The target is a rhodanese domain-containing protein.

Target sequence: MENFFSESGFVINGIRHLSAREAFEAVEKGAFLIDLREEFLTSMKTFKLSNYIICPLSDFNENIGLLPKNKPLIVADATGLYSKEAVKILTNTGFTVANLAGGIMDWERNGFHVEKKPNETLSGQCPCMLKPIKKRN

Starting minibinder sequence: NEEDEEEEYERLQRLREKLREKVKELEKELKKLFKEGKDNPEAKKEVFRKMPELEFLEEALYIVYRMLIRIQERREEQ

The predicted pose of the binder on its target:
Amino acid sequence: MENFFSESGFVINGIRHLSAREAFEAVEKGAFLIDLREEFLTSMKTFKLSNYIICPLSDFNENIGLLPKNKPLIVADATGLYSKEAVKILTNTGFTVANLAGGIMDWERNGFHVEKKPNETLSGQCPCMLKPIKKRN
Amino acid sequence: NEEDEEEEYERLQRLREKLREKVKELEKELKKLFKEGKDNPEAKKEVFRKMPELEFLEEALYIVYRMLIRIQERREEQ
């Protein structure tokens, strides 16, 4: 059976993986990105997308009923390593689901938009800022 | 060269698991500190102090992930 993602990405061990570009295009066509990262991470940086839901993996089973049942889903985490469990759960529940390859890290590195939390109280304590890197988004 | 690739793949898998456990432990600690930090500025500062270590570990996991995916793609193309 073909699904929403059949012409996109690559399949490894039964799990479909999308590039950042493919995921962005899928969201434009009505898919939802499901962010599996915990609050301490999402409080600092999030995807900047219209169809975006934060559903941390630690609470995932309790909150799966809140996900849009009739929409294709793209799960994402920081690096793409923890989303496999979510994909299996969602597939077994009857969702059409794919994984964002490389998570939010790959997304940002390919120039796709994120929302960052301003006003870091420890901004003057950033020892790694030896050369400024100017990034929009 | 197949034997070398298989040894590399297994080495990368072992590295991934070691890094995953380190990330898991650090995330557990950070999650607790973040909760405490809502009412405790010192705990909040500790979250920010420890975040670079998490970011480093996640970067390492991302690199390993990309290497494993590349090996798997080559196998599928054959």

Every structure and every effect on binding described here is a computed prediction, and none has been measured in a laboratory.

The first round changes the binder's phenylalanine 34 to asparagine, and the predicted hold on the target loosens. From the first helix, Phe34 lies against the target's Glu39, Phe40 and Ser43, whereas the Asn34 variant cannot be placed with confidence. A small amide probably cannot replace the ring's broad nonpolar face. The starting design remains the incumbent, the best design so far.

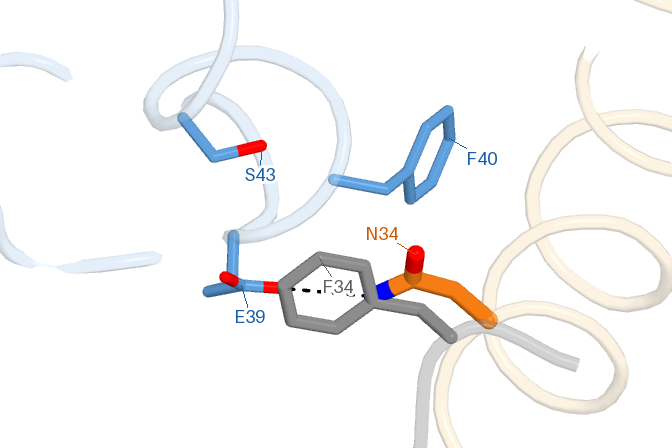
Phenylalanine 34 to asparagine beside target Glu39, Phe40 and Ser43, with the old side chain gray, the new one orange and target residues blue. These views use one predicted model apiece and draw its polar contacts as dashes; only those that persist from model to model count as bonds in the text.

The binder with glutamate 27 to glutamine, lysine 31 to glutamate, leucine 54 to lysine and glutamate 58 to arginine is predicted to underperform the incumbent badly. Originally, Glu27, Lys31 and Leu54 all touch target Phe40, Lys31 also bonds to target Glu38 and Ser58, and Glu58 meets target Thr79. The variant has no dependable pose. Putting a charge where leucine covers an aromatic ring may be costly, though no edit is isolated.

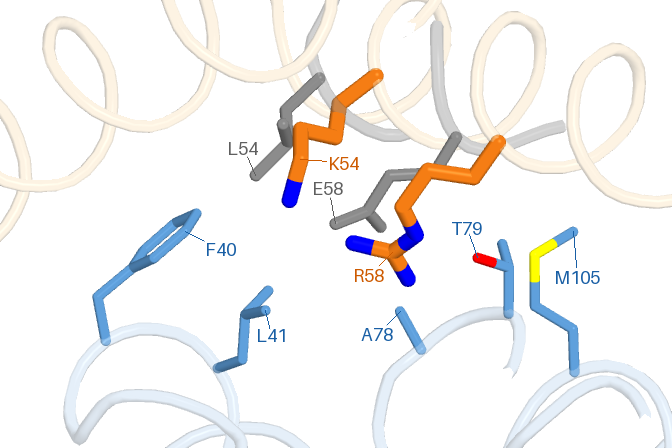
Glutamate 58 to arginine and leucine 54 to lysine, near target Phe40, Thr79 and Met105.

In the presence of lysine 24 to aspartate, modelled binding appears essentially unaffected. Lys24 only grazes target Tyr82, while Asp24 forms a hydrogen bond to it. The bond may merely repay the cost of drawing a carboxylate out of water, and the edit is not kept.

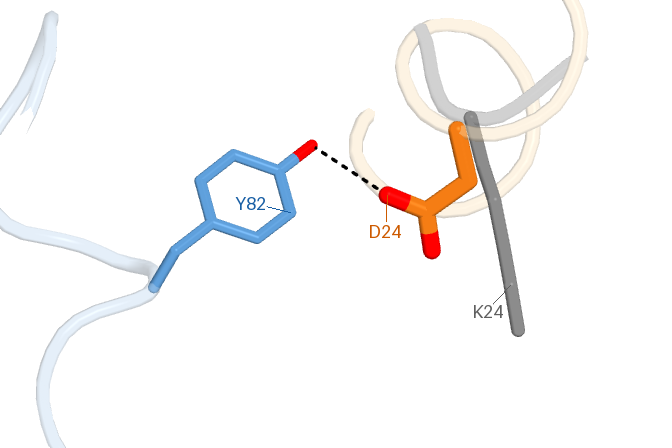
Lysine 24 to aspartate beside target Tyr82.

Changing arginine 20 to lysine leaves predicted target engagement comparable to the incumbent's. Arg20 rests on target Tyr82, and Lys20 just brushes target Leu81. Either long, positive side chain seems acceptable, and the incumbent stands.

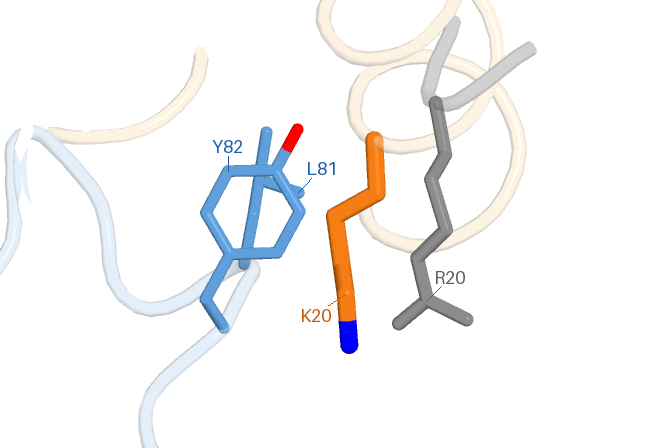
Arginine 20 to lysine beside target Leu81 and Tyr82.

Next comes tyrosine 62 to aspartate, and relative to the incumbent, predicted binding deteriorates. Tyr62, on the second helix, lies against the target's Met105, Asp106 and Arg109 and hydrogen bonds to Asp106. With Asp62, the binder's placement becomes uncertain. Aspartate likely gives up both the packing and the hydroxyl donor while bringing a negative charge toward the target's own aspartate.

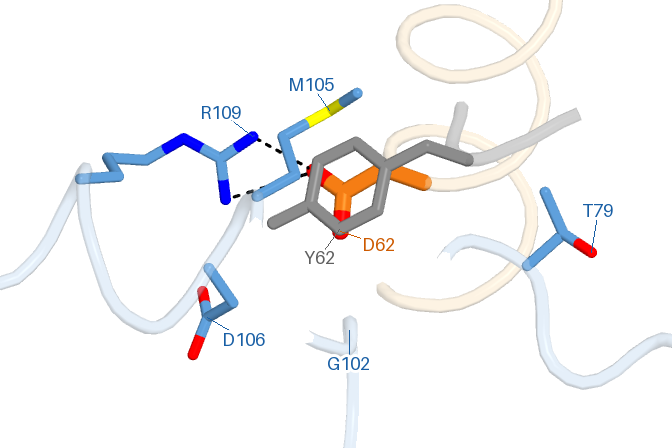
Tyrosine 62 to aspartate near target Met105, Asp106 and Arg109.

With glutamate 5 to threonine and arginine 20 to lysine, the computed hold on the target is about the same. Position 5 makes no lasting contact either way. This time Lys20 keeps the packing against target Tyr82 and adds a backbone hydrogen bond to it, without evident benefit. The pair is set aside.

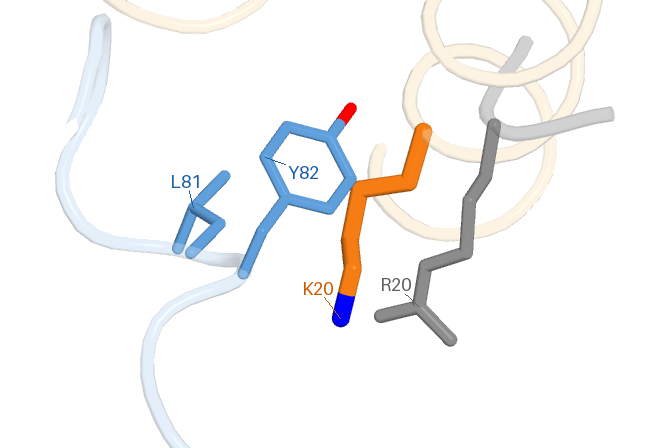
Arginine 20 to lysine, with target Leu81 and Tyr82.

The binder with glutamate 5 to threonine, arginine 16 to glutamine and glutamate 27 to tyrosine is predicted to outbind the incumbent. Tyr27 keeps the contact with target Phe40 and also reaches target Leu41, plausibly suiting that nonpolar patch better than a carboxylate does. Gln16 loses most of the packing against target Leu81 but removes a positive charge near target Lys84. Thr5 stays out of the interface. Better packing and less repulsion could both contribute, and all three edits carry forward.

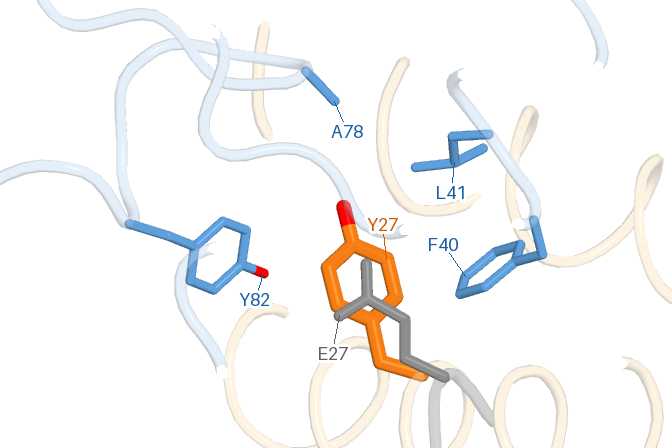
Glutamate 27 to tyrosine near target Phe40, Leu41 and Tyr82.

In the presence of glutamine 16 to histidine, leucine 19 to glycine, glutamate 59 to isoleucine and tyrosine 65 to leucine, modelled binding appears greatly diminished. Position 59 trades a salt bridge with target Arg109 for packing against target Met105. Position 65 moves from target Leu81 to Ala101, and His16 skims target Thr79. The lost bridge may matter, and Gly19, though outside the interface, may weaken the first helix. Contacts gained elsewhere do not rescue the variant.

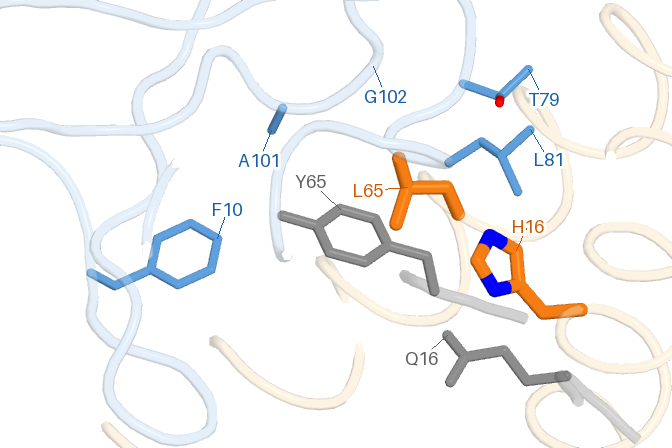
Tyrosine 65 to leucine and glutamine 16 to histidine, near target Thr79, Leu81 and Ala101.

The predicted effect of valine 23 to alanine with phenylalanine 34 to glutamine is reduced target engagement. Ala23 scarcely reaches target Tyr82, against which Val23 sits. Gln34 still meets the target's Glu39 and Phe40 but loses its Ser43 and Leu122. Both edits remove nonpolar surface, so either could account for the decline.

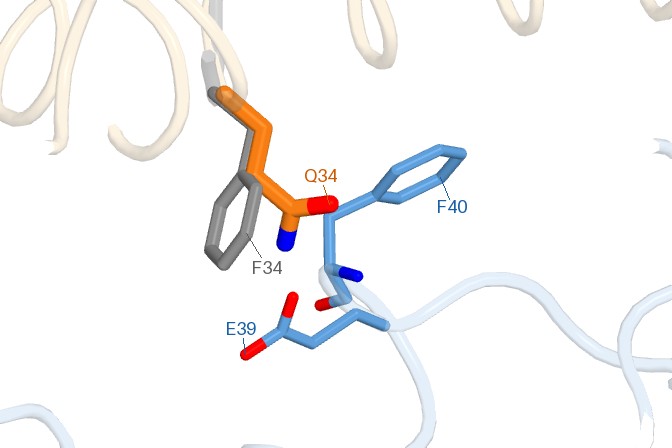
Phenylalanine 34 to glutamine beside target Glu39 and Phe40, with the old binder laid onto the new pose.

The next round combines tyrosine 27 to arginine, phenylalanine 34 to methionine, leucine 54 to glutamate and tyrosine 65 to proline, and predicted binding deteriorates sharply. In the incumbent, the first three residues gather around target Phe40, and Tyr65 touches target Leu81. No reliable arrangement emerges for the variant. Charges around the target's ring and a proline within a helix are both plausible causes.

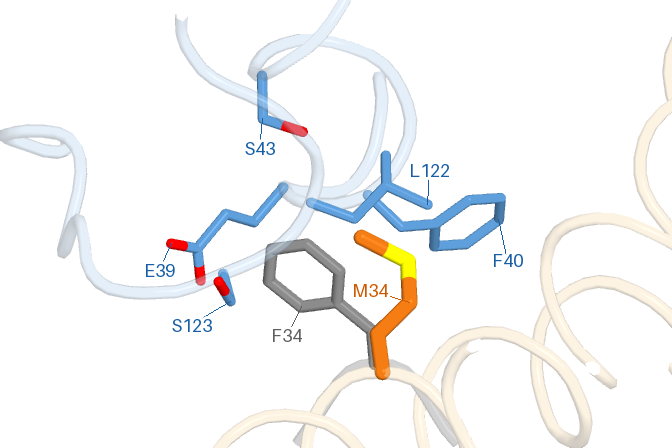
Phenylalanine 34 to methionine near target Glu39, Phe40, Ser43 and Leu122, with the variant laid onto the earlier pose.

With tyrosine 27 to aspartate, leucine 30 to valine, glutamate 59 to glycine and leucine 61 to methionine, the computed hold loosens greatly. Beforehand, Tyr27 and Leu30 cover target Phe40, Glu59 pairs with target Arg109, and Leu61 meets target Leu81. The new contacts are too uncertain to read. Thinner cover on target Phe40 may be responsible, as may the removal of the salt bridge or a glycine in the helix.

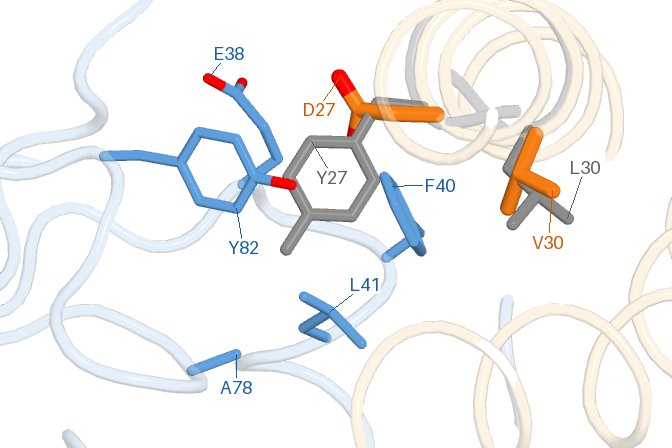
Tyrosine 27 to aspartate and leucine 30 to valine near target Phe40 and Leu41, with the variant laid onto the earlier pose.

The binder with leucine 19 to methionine and valine 47 to isoleucine is expected to underperform the incumbent. Position 19 has no consistent target contact in either form, and position 47 loses only a glancing touch on target Met44. The contacts do not explain this result.

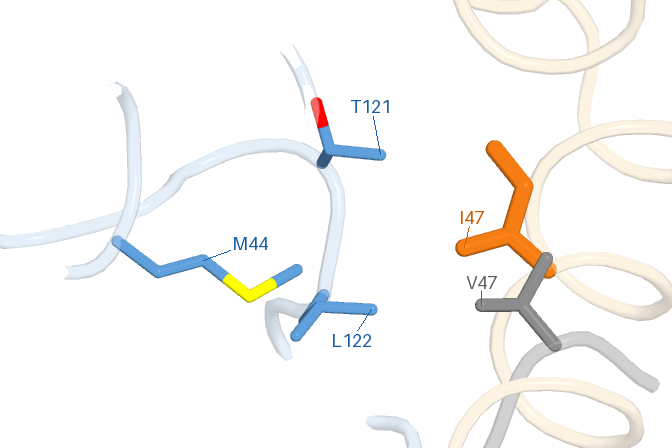
Valine 47 to isoleucine near target Met44, Thr121 and Leu122.

In the presence of isoleucine 69 to leucine, predicted binding appears much the same. Leu69 settles against the target's Phe10 and Ile12, which Ile69 hardly reaches. Meanwhile, binder Phe48 gains target Asn119, and binder Met51 loses target Phe40. These shifts may cancel, and the incumbent stays.

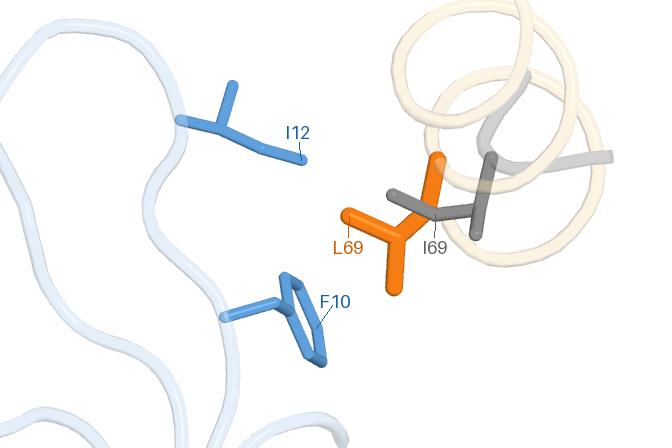
Isoleucine 69 to leucine beside target Phe10 and Ile12.

Changing lysine 31 to alanine improves predicted target engagement. Lys31 touches target Phe40 and hydrogen bonds to target Ser58. Ala31 gives up that bond but fits against the target's Glu38 and Phe40, while binder Arg20 gains a backbone hydrogen bond to target Tyr82. A compact residue that favors helices may fit here at less cost than a flexible lysine. The edit joins the incumbent.

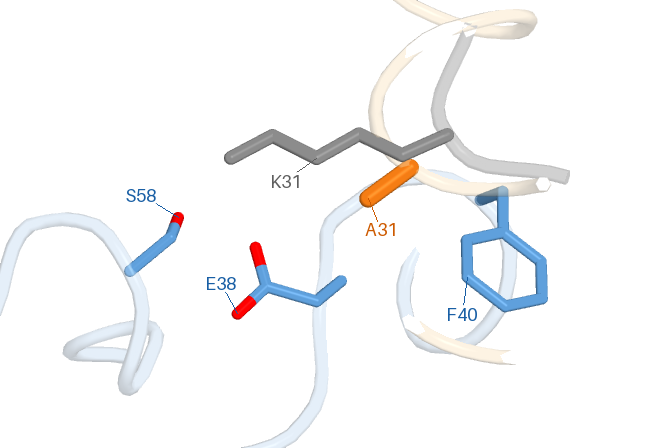
Lysine 31 to alanine near target Glu38, Phe40 and Ser58.

After phenylalanine 48 to isoleucine, methionine 51 to tryptophan and tyrosine 65 to histidine, computed binding deteriorates relative to the incumbent. Trp51 keeps the target's Phe40 and Met44 and adds its Leu41. However, position 48 moves from target Met44 to Leu122, position 65 moves from target Gly102 to Leu81, and binder Ala31 loses target Glu38. The bulky indole may disturb nearby packing, though the edits cannot be separated.

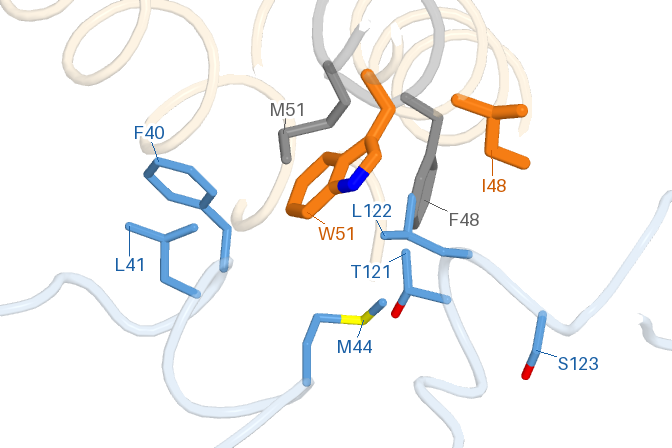
Methionine 51 to tryptophan and phenylalanine 48 to isoleucine, near target Phe40, Leu41, Met44 and Leu122.

With phenylalanine 34 to threonine and methionine 51 to arginine, the predicted hold loosens severely. Thr34 retains target Phe40 but loses target Glu39. Arg51 still touches target Met44, but hydrogen bonds to the backbone of target Phe40 instead of packing against that residue. The binder shifts, and its Ala31 also leaves target Phe40. New polar contacts seem a poor substitute for nonpolar cover here.

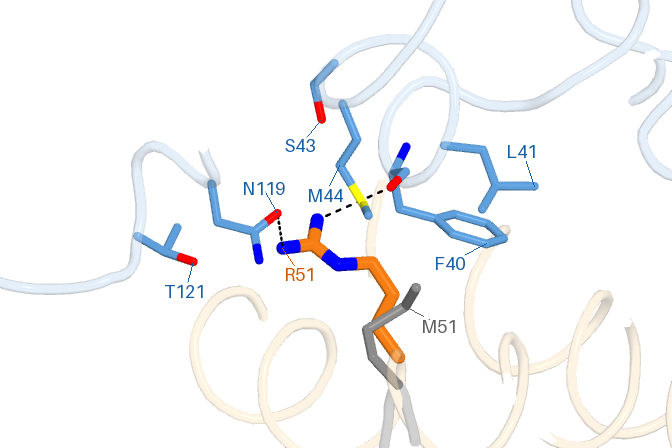
Methionine 51 to arginine near target Phe40, Ser43 and Met44.

The binder with arginine 20 to lysine and leucine 30 to methionine is predicted to outbind the incumbent. Both positions keep their partners, the target's Leu81 and Tyr82 for Lys20 and its Phe40 for Met30, and binder Val47 now reaches that phenylalanine too. Since Lys20 is neutral in earlier rounds, a better fit from the flexible methionine is plausible, although that edit is never tried alone. Both edits carry forward.

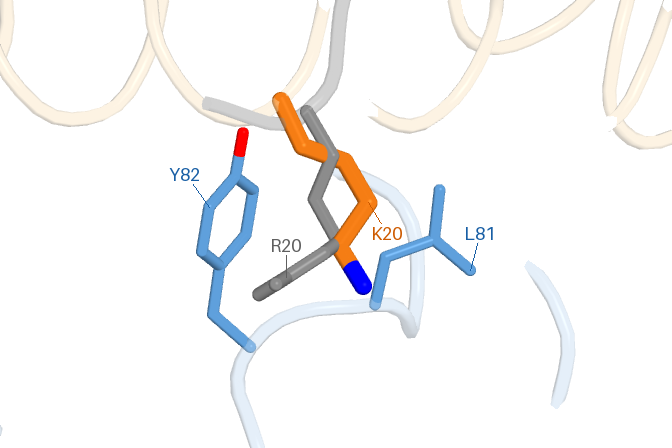
Arginine 20 to lysine alongside target Leu81 and Tyr82.

In the presence of glutamate 21 to alanine, lysine 24 to aspartate, tyrosine 65 to valine and isoleucine 69 to leucine, modelled binding appears enhanced. Asp24 turns a faint touch on target Tyr82 into packing and a hydrogen bond. Val65 rests on target Leu81, giving up the tyrosine's packing and backbone hydrogen bond at target Gly102. Leu69 gains the target's Phe10 and His17, while position 21 stays outside the interface. Asp24 and Leu69 are each neutral alone in earlier designs, so the gain may come from the other edits or from the combination. All four are kept.

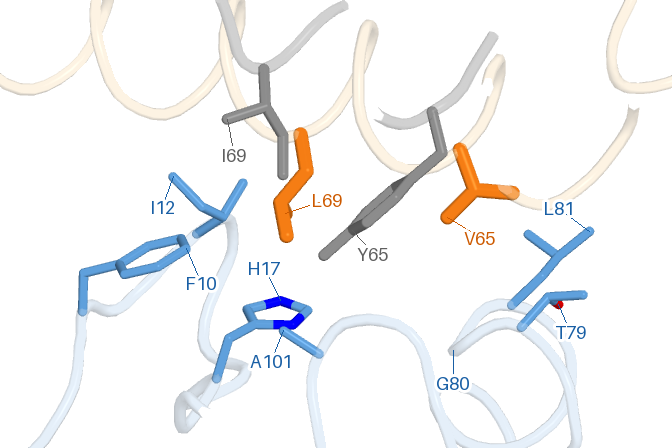
Tyrosine 65 to valine and isoleucine 69 to leucine, near target Phe10, His17 and Leu81.

This design is the best overall and is predicted to bind far better than the start, with a confidently modelled interface. It carries Thr5, Gln16, Lys20, Ala21, Asp24, Tyr27, Met30, Ala31, Val65 and Leu69.

Final sequence: NEEDTEEEYERLQRLQEKLKAKVDELYKEMAKLFKEGKDNPEAKKEVFRKMPELEFLEEALYIVVRMLLRIQERREEQ

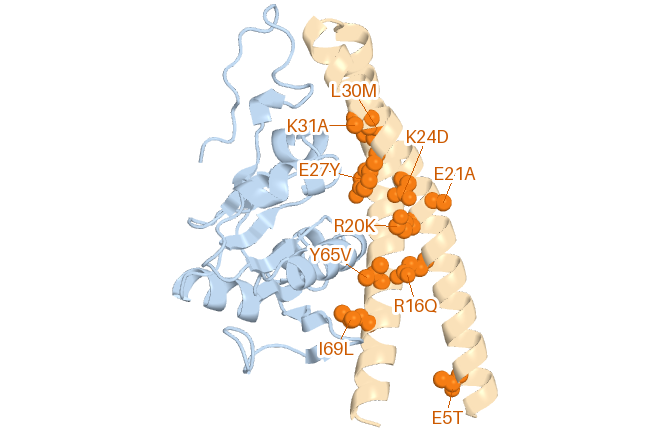
The whole final complex, with the target pale blue, the binder pale orange and side chains that differ from the start as orange spheres.

Above all, the predictions favor a nonpolar enclosure for target Phe40. The binder supplies it with aromatic rings at 27 and 34, methionine at 30 and 51, a small residue at 31 and leucine at 54, while its Phe48 covers target Met44 nearby. They also favor tyrosine at binder position 62, where it can lie along the target's Met105 and Arg109 and hydrogen bond to its Asp106. Phe34 and Tyr62 have the most direct support as anchors, since replacing either alone weakens predicted binding.

Between these anchors, the favored design meets the target's Leu81 and Tyr82 with aliphatic side chains at 23, 61 and 65, and position 20 accepts lysine or arginine. The predictions argue against small polar replacements for the anchors. Less directly, because the evidence comes from combined edits, they argue against charges at 27, 51 and 54 and against glycine or proline within the helices. An added hydrogen bond or peripheral contact does not reliably improve predicted binding, so the packing around target Phe40 takes priority.